# Mutating a minibinder against MutS

The target is the bacterial DNA mismatch repair protein MutS.

Target sequence: MNDRDFEPANPPEEEESLSEPIELPLEDVLDLHAFSPKEVRDLVEDYLQQAYEAGFTQVRIIHGKGKGVQRAMVHAVLAKSPYVRAVETAPVDWGGWGATVVYLKGRGEEK

Starting binder: QPIIIFRAREDDPELREKILEIVRNAESMSIEEMAERQRELKKRFPGSPEVMALMFFISYVRRRRQQ

In silico complex, binder last:
Amino acid sequence: MNDRDFEPANPPEEEESLSEPIELPLEDVLDLHAFSPKEVRDLVEDYLQQAYEAGFTQVRIIHGKGKGVQRAMVHAVLAKSPYVRAVETAPVDWGGWGATVVYLKGRGEEK
Amino acid sequence: QPIIIFRAREDDPELREKILEIVRNAESMSIEEMAERQRELKKRFPGSPEVMALMFFISYVRRRRQQ
């Protein structure tokens, strides 16, 4: 019997699949320290959507105590977001006005 | 605090590799360096959900370094 279908394939080392999803952590806390005020609007908008879709009901956004520019930008986004139920200043032991607690709507609550 | 793995798909092999380079080398980068690299990717690939998700990753890394 001539085994012509058995090739000693030197199987190419299977490369890692280039189409695999990139897995990145998503927390119920977003720290804006590394980002400028110009970046905050898009970042916070996308974060709120992803957190809502992930089923978080409460998140915290850390914007810092400084001159209040990032805080003002964050609050402007939160006021217009369809995902937000309520907003509070964080407890004092976390710097209070350096962070904002956001309560999200539940999935299906929007009509 | 709960952590959920965000899964992003990327069809552009160049962009995918540049994102993975940041993620794989995060331990050897400062937070500021990671943020600068993410900004460069955002200029080249505006509107990419994966490039935006790097900002979540940078937040995550910074928080872990501050435990």
């Amino acid at each position: 019997m001539n085994d012509r279908d058995f090739e000693p394939a030197n199987p190419p080392e299977e490369e890692e699949s280039l189409s695999e999803p990139i897995e990145l952590p998503l927390e119920d806390v977003l720290d804006l320290h590394a980002f400028s005020p110009k970046e905050v609007r898009d970042l916070v908008e996308d974060y709120l959507q992803q957190a809502y879709e992930a089923g978080f009901t409460q998140v915290r956004i850390i914007h810092g105590k400084g001159k209040g520019v990032q805080r003002a930008m964050v609050h402007a986004v939160l006021a217009k977001s369809p995902y937000v139920r309520a907003v509070e200043t964080a407890p004092v032991d976390w710097g209070g006005w350096g962070a904002t607690v956001v309560y999200l709507k539940g999935r299906g609550e929007e009509k | 605090q709960p952590i959920i793995i965000f899964r992003a798909r990327e069809d552009d092999p160049e962009l995918r590799e540049k994102i993975l380079e940041i993620v794989r080398n995060a331990e050897s980068m400062s937070i500021e360096e990671m943020a600068e690299r993410q900004r460069e990717l955002k200029k080249r690939f505006p509107g990419s959900p994966e490039v935006m998700a790097l900002m979540f990753f940078i937040s995550y890394v910074r928080r872990r370094r501050q435990q």

All structures and binding outcomes here are computed, not measured.

## Ile3→Arg and Phe6→Val

Problem: What is the predicted binding outcome of these binder mutations?

Solution: A reduction. On the binder's strand, Arg3 keeps target Pro25 but loses Glu27. Val6 gives up target Gln50, and its backbone hydrogen bond moves from Leu24 to Ile22. Either change could be responsible.

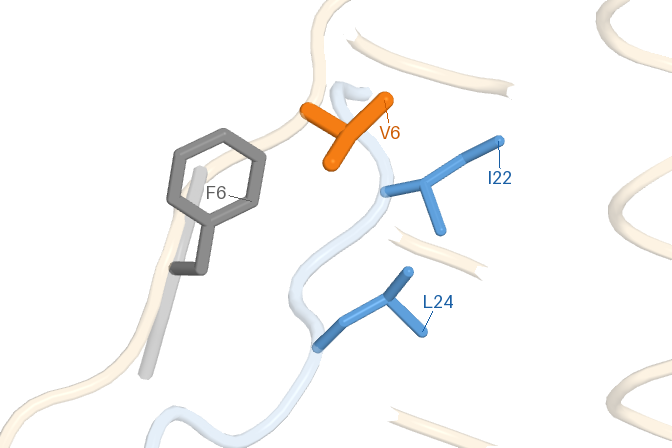
Phe6→Val near target Ile22 and Leu24, with old side chains gray, new ones orange and target residues blue. Dashes in these pictures mark polar contacts in a single prediction; the text follows the consensus of the predictions, so the two can differ.

## Ala8→Gly and Arg16→Ala

Problem: If the baseline acquires these, which way does predicted binding move?

Solution: Sharply downward. Gly8 loses a backbone hydrogen bond to target Ile22. In the first helix, Ala16 seems too short to replace arginine's packing and its hydrogen bond to the target's Glu20 backbone.

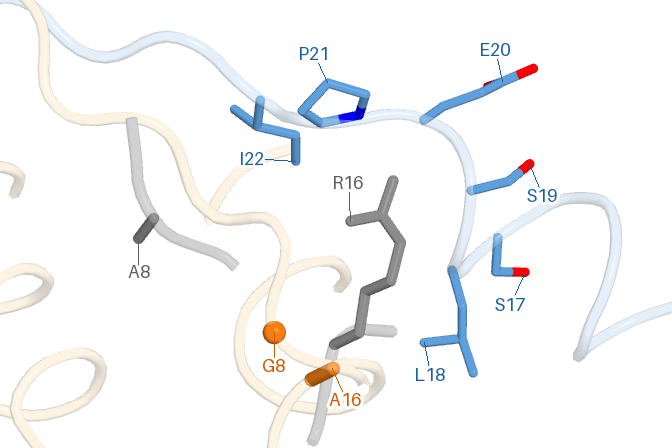
Arg16→Ala and Ala8→Gly along target Ser17 to Ile22.

## Phe6→Met and Leu54→Gln

Problem: Do these mutations affect modelled binding at all?

Solution: Yes, they weaken it greatly, leaving no reliable docked structure. Leu54, in the third helix, only grazes target Leu24, so a polar replacement may disturb the binder's own packing. Removing the Phe6 ring could also contribute.

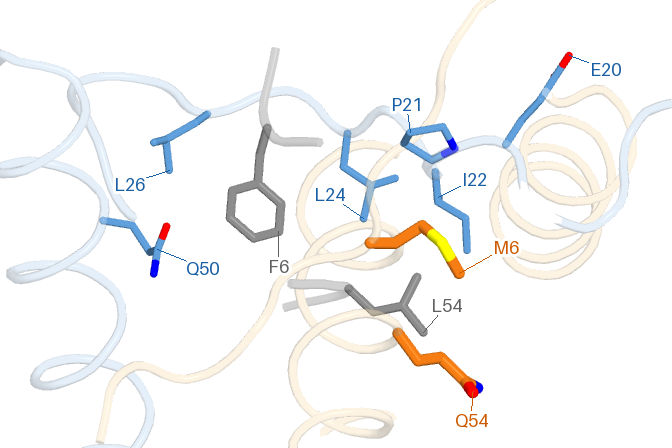
Phe6→Met and Leu54→Gln overlaid on the baseline pose near target Ile22, Leu24 and Gln50.

## Arg7→Tyr and Ala35→Val

Problem: What happens to predicted affinity with this pair?

Solution: It rises, and this mutant becomes the baseline. Tyr7 gives up a salt bridge to target Glu23, while Val35, in the second helix, now packs against target Phe35. The added hydrophobic contact may outweigh the loss, though neither mutation is tested alone.

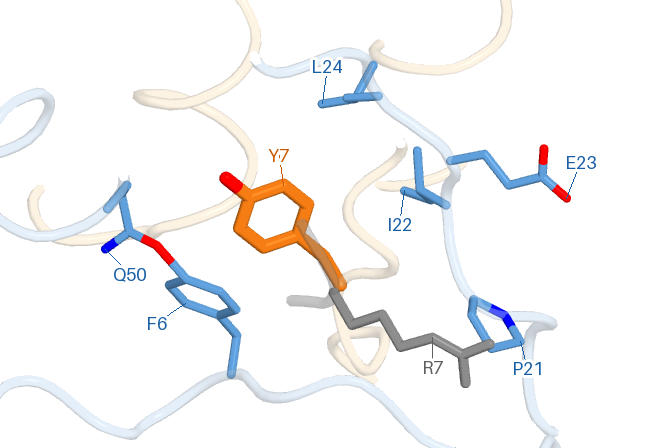
Arg7→Tyr beside target Pro21, Ile22 and Glu23.

## Glu10→Arg and Glu50→Lys

Problem: What outcome is predicted for these charge reversals?

Solution: A reduction. The glutamates only brush target Ser19 and Ile22, and their replacements find no stable partner. The contacts do not explain the drop, but adding positive charge is no sure gain against this acidic target.

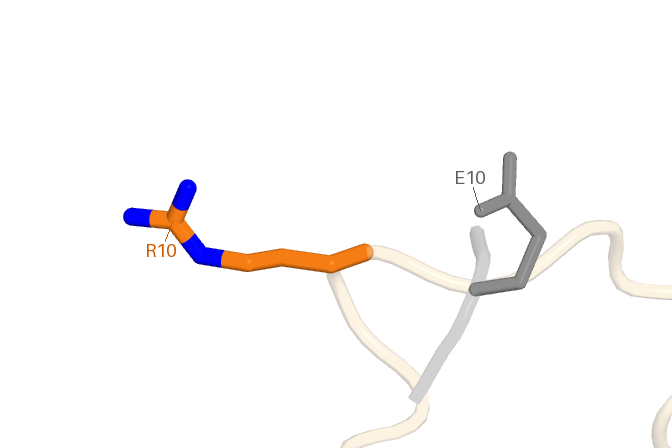
Glu10→Arg, with no target residue close enough to draw.

## Arg16→Leu and Pro49→Tyr

Problem: With these added, where would modelled binding go?

Solution: Far downward. Leu16 still packs against target Ile22 but cannot hydrogen-bond to the Glu20 backbone, a loss it shares with alanine. Position 49 has no lasting target contact either way, though replacing proline could affect the fold.

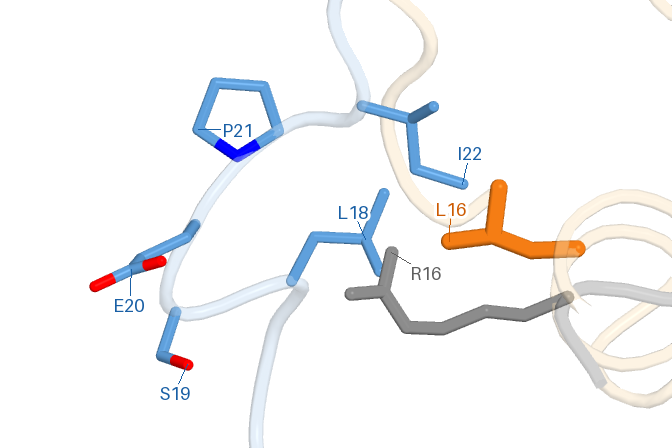
Arg16→Leu along target Leu18 to Ile22.

## Val23→Asn and Leu54→Ser

Problem: Does this pair change predicted binding?

Solution: Yes, it weakens it severely, and no dependable pose emerges. Both original helix residues lightly touch target Leu24. As with Gln54, polar side chains may disrupt a hydrophobic cluster supporting the interface.

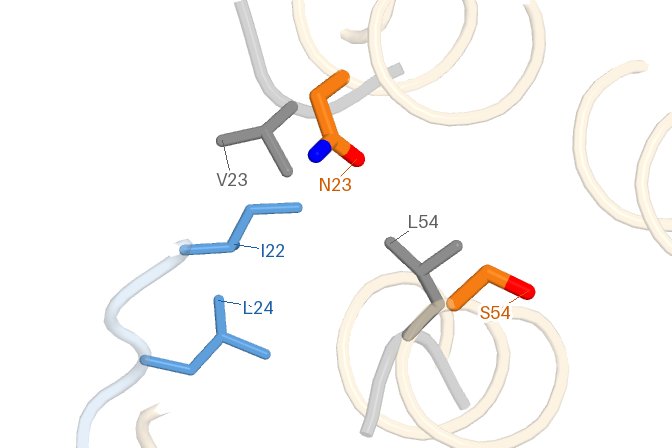
Val23→Asn and Leu54→Ser near target Ile22 and Leu24.

## Arg39→Tyr and Tyr60→Trp

Problem: How does computed affinity respond to these aromatic replacements?

Solution: It falls steeply. Trp60 keeps tyrosine's contacts with target Pro25 and Glu27. Tyr39, in the second helix, loses the salt bridge to target Glu39, which makes it the likelier cause.

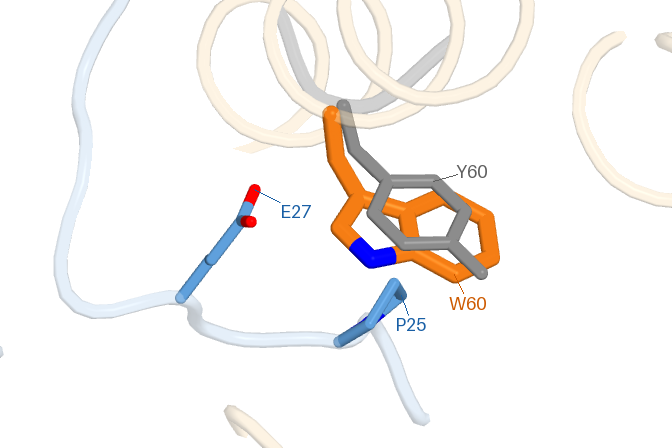
Tyr60→Trp against target Pro25 and Glu27.

## Ile3→Val and Asp11→Phe

Problem: What is the modelled outcome here?

Solution: No meaningful shift, so the baseline stays. Val3 skims target Leu24 to Leu26 just as isoleucine does. Phe11 reaches from its loop to target Ile22, without evident benefit.

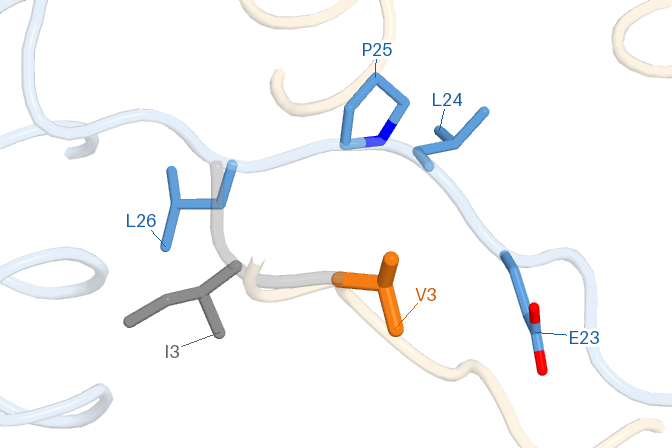
Ile3→Val beside target Glu23 to Leu26.

## Arg39→Gln and Glu50→Gly

Problem: Suppose the baseline takes these on. Which way does predicted binding go?

Solution: Steeply downward. Gln39 hydrogen-bonds to target Glu39 but, like tyrosine, offers no positive charge, suggesting that the salt bridge matters. Gly50 loses a faint contact with target Ile22 and may also loosen the third helix.

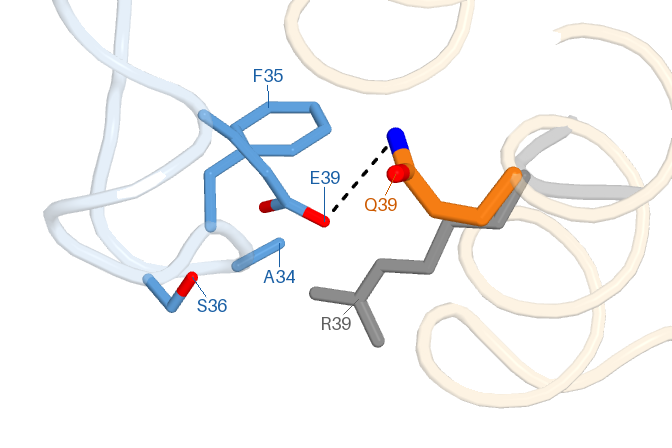
Arg39→Gln near target Phe35, Ser36 and Glu39.

## Phe6→Ile and Arg16→Tyr

Problem: Do these do anything to computed binding?

Solution: Yes, they strengthen it, and both join the baseline. Phe6 has only slight contacts in the preceding baseline, whereas Ile6, a branched residue suited to strands, packs against target Ile22 and Leu24 and pairs with the Ile22 backbone. Tyr16 keeps the hydrogen bond to the target's Glu20 backbone and adds packing on Ser19. Either or both may supply the gain.

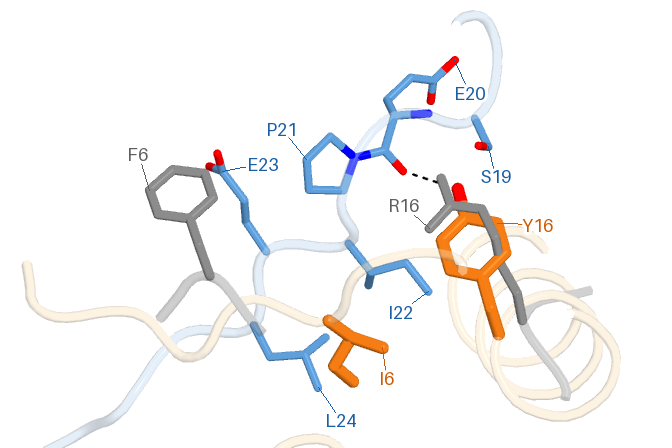
Arg16→Tyr and Phe6→Ile along target Ser19 to Leu24.

## Ile3→Val and Arg62→Tyr

Problem: What happens to modelled affinity when these are introduced?

Solution: It holds steady, and neither is kept. Val3 retains target Leu24 but loses Glu23. In the third helix, Tyr62 still packs against target Asp31 and His33, so arginine's salt bridge and hydrogen bond to them appear dispensable here.

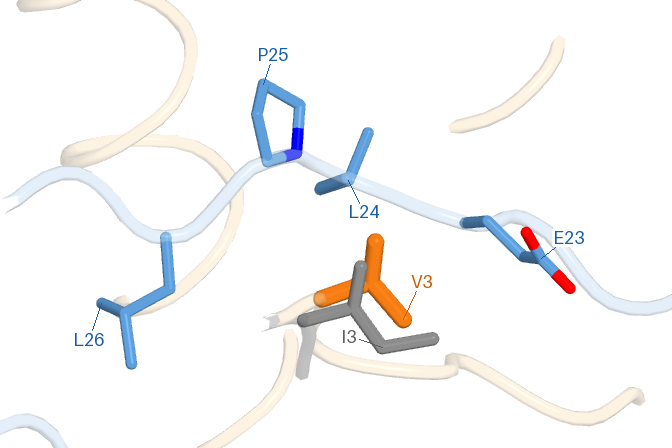
Ile3→Val beside target Glu23 and Leu24.

## Ala8→Phe and Arg62→Tyr

Problem: What is the predicted outcome of this pairing?

Solution: A reduction. Tyr62 again sheds arginine's polar bonds. Phe8 gains target Pro21, but binder Pro2, Ile3 and Tyr7 lose packing on target Ala54, Leu24 and Pro21, respectively. The strand may sit less snugly.

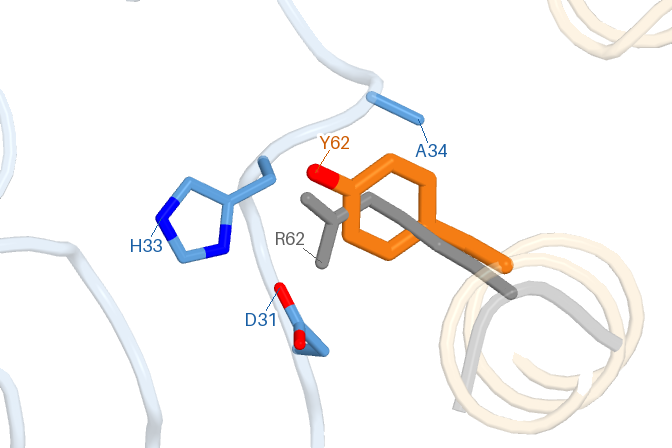
Arg62→Tyr near target Asp31, His33 and Ala34.

## Arg63→His and Arg64→Lys

Problem: If the baseline acquires these, where does computed binding move?

Solution: Probably nowhere. Both third-helix positions lose salt bridges to target Glu27, though His63 keeps packing on Val29. Removing a positive charge near target Arg60 may compensate, or these bridges may contribute little.

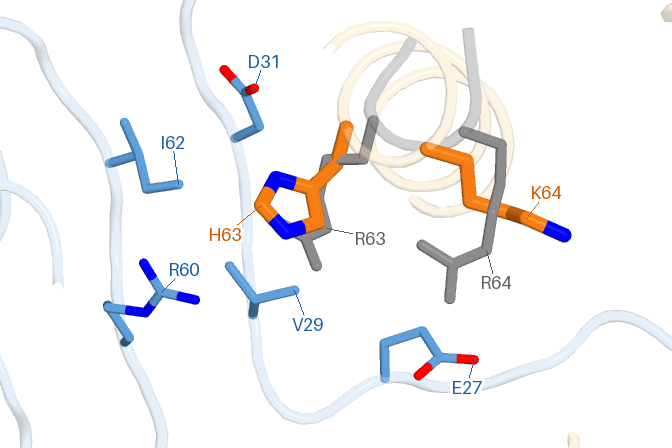
Arg63→His and Arg64→Lys near target Glu27, Val29 and Arg60.

## Ile3→Val and Ala8→Phe

Problem: Does this combination alter predicted binding?

Solution: Not really. Val3 preserves packing on target Glu23 and Leu24, and Phe8 rests against Ser19. Phe8 and Tyr62 are each tolerated alongside Val3, so the earlier drop may depend on their combination.

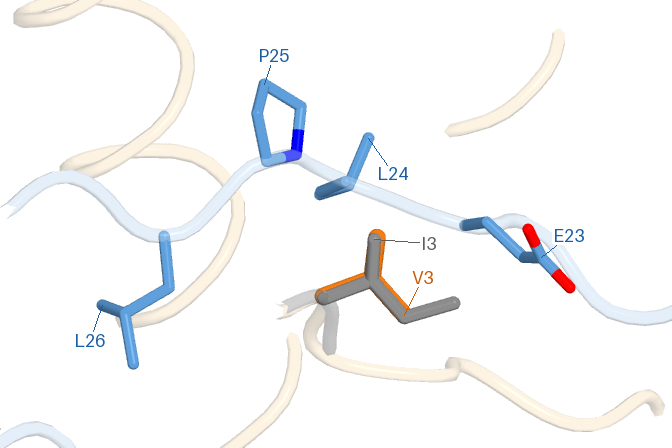
Ile3→Val along target Glu23 to Leu26.

## Ile3→Lys and Arg24→Glu

Problem: What becomes of predicted affinity with these changes?

Solution: It stays level. Lys3 trades packing on target Leu24 for a salt bridge to Glu23, perhaps an even exchange. Binder position 24 makes no lasting target contact with either charge.

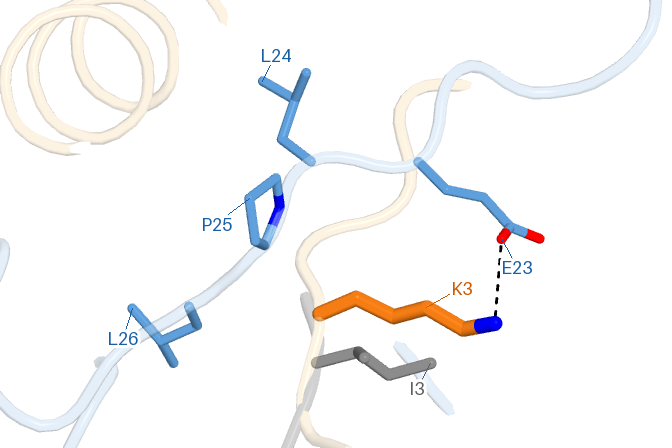
Ile3→Lys beside target Glu23 and Leu24.

## Ile19→Tyr and Arg63→Lys

Problem: What binding outcome is computed for this mutant?

Solution: A large reduction, with no trustworthy pose. Ile19 packs from the first helix against target Ile22, where tyrosine may be too bulky. Position 63 tolerates histidine, which makes Lys63 the less likely cause.

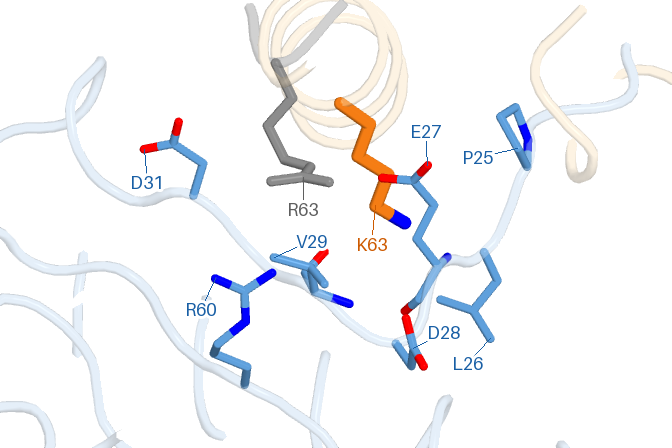
Arg63→Lys overlaid on the baseline pose near target Glu27, Val29 and Asp31.

## Ile3→Pro and Phe57→Trp

Problem: Given these mutations, which way would modelled binding move?

Solution: Downward. Trp57, in the third helix, adds contact with target Pro25. However, Pro3 loses target Leu24, and binder Pro2 loses both its backbone hydrogen bond to target Leu26 and its packing on Phe56. Proline's constrained backbone plausibly disturbs strand pairing.

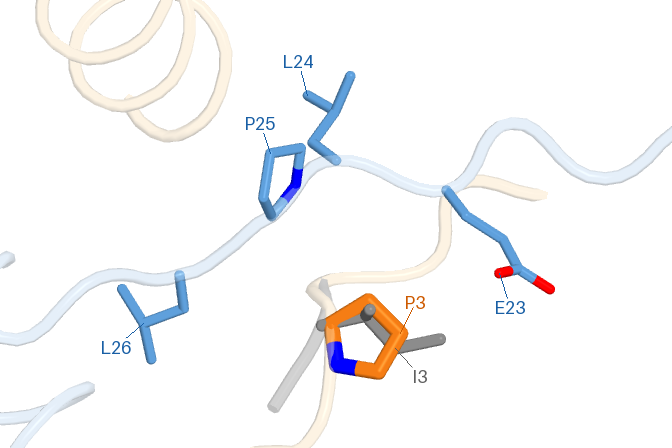
Ile3→Pro beside target Glu23 to Leu26.

## Glu10→Gly and Ala53→Tyr

Problem: Do these have any effect on predicted binding?

Solution: Essentially none. Loop position 10 remains without a stable partner. Tyr53 reaches from the third helix to target Gln50, perhaps offset by binder Ile3 and Tyr16 losing packing on target Leu24 and Glu20.

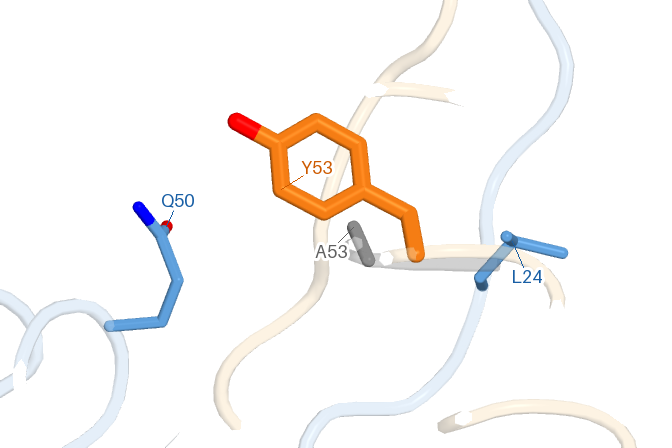
Ala53→Tyr near target Leu24 and Gln50.

## What MutS wants from a binder

The best design carries Phe6→Ile, Arg7→Tyr, Arg16→Tyr and Ala35→Val. It is predicted to bind far better than the start, with a confidently modelled interface.

Final binder: QPIIIIYAREDDPELYEKILEIVRNAESMSIEEMVERQRELKKRFPGSPEVMALMFFISYVRRRRQQ

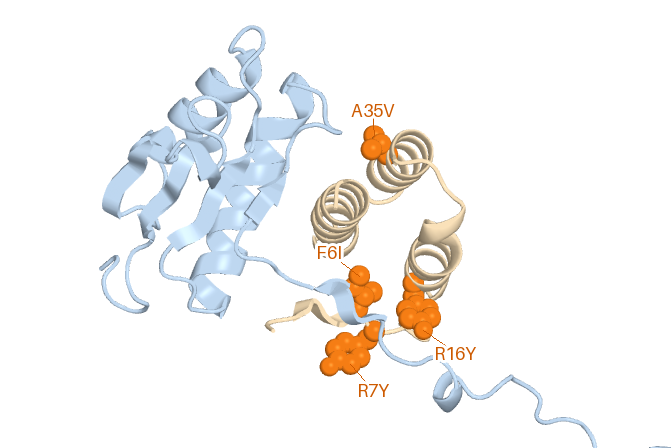
The final complex, with the target pale blue, the binder pale orange and mutated side chains as orange spheres.

The predictions favor a binder strand whose residues 2, 4 and 6 pair with the backbone of target Leu26, Leu24 and Ile22. Hydrophobic Ile6, Ile19, Leu20 and Val23 cover target Ile22 and Leu24. Position 16 seems to need a long side chain that can hydrogen-bond to the target's Glu20 backbone, as tyrosine and arginine do.

They also favor Val35 against target Phe35 and a positive residue at binder position 39 facing target Glu39. Binder Met52, Met55, Phe56 and Ile58 supply hydrophobic packing across target Phe35, Leu43 and Tyr47, although these binder positions are never varied. The salt bridges from binder positions 62 to 64 look more negotiable.

Because mutations come in pairs, individual blame remains an inference. Still, the predictions argue against proline at binder position 3, alanine or leucine at 16, extra bulk at 19, polar residues at 23 or 54, loss of the charge at 39, and lysine or glycine at 50.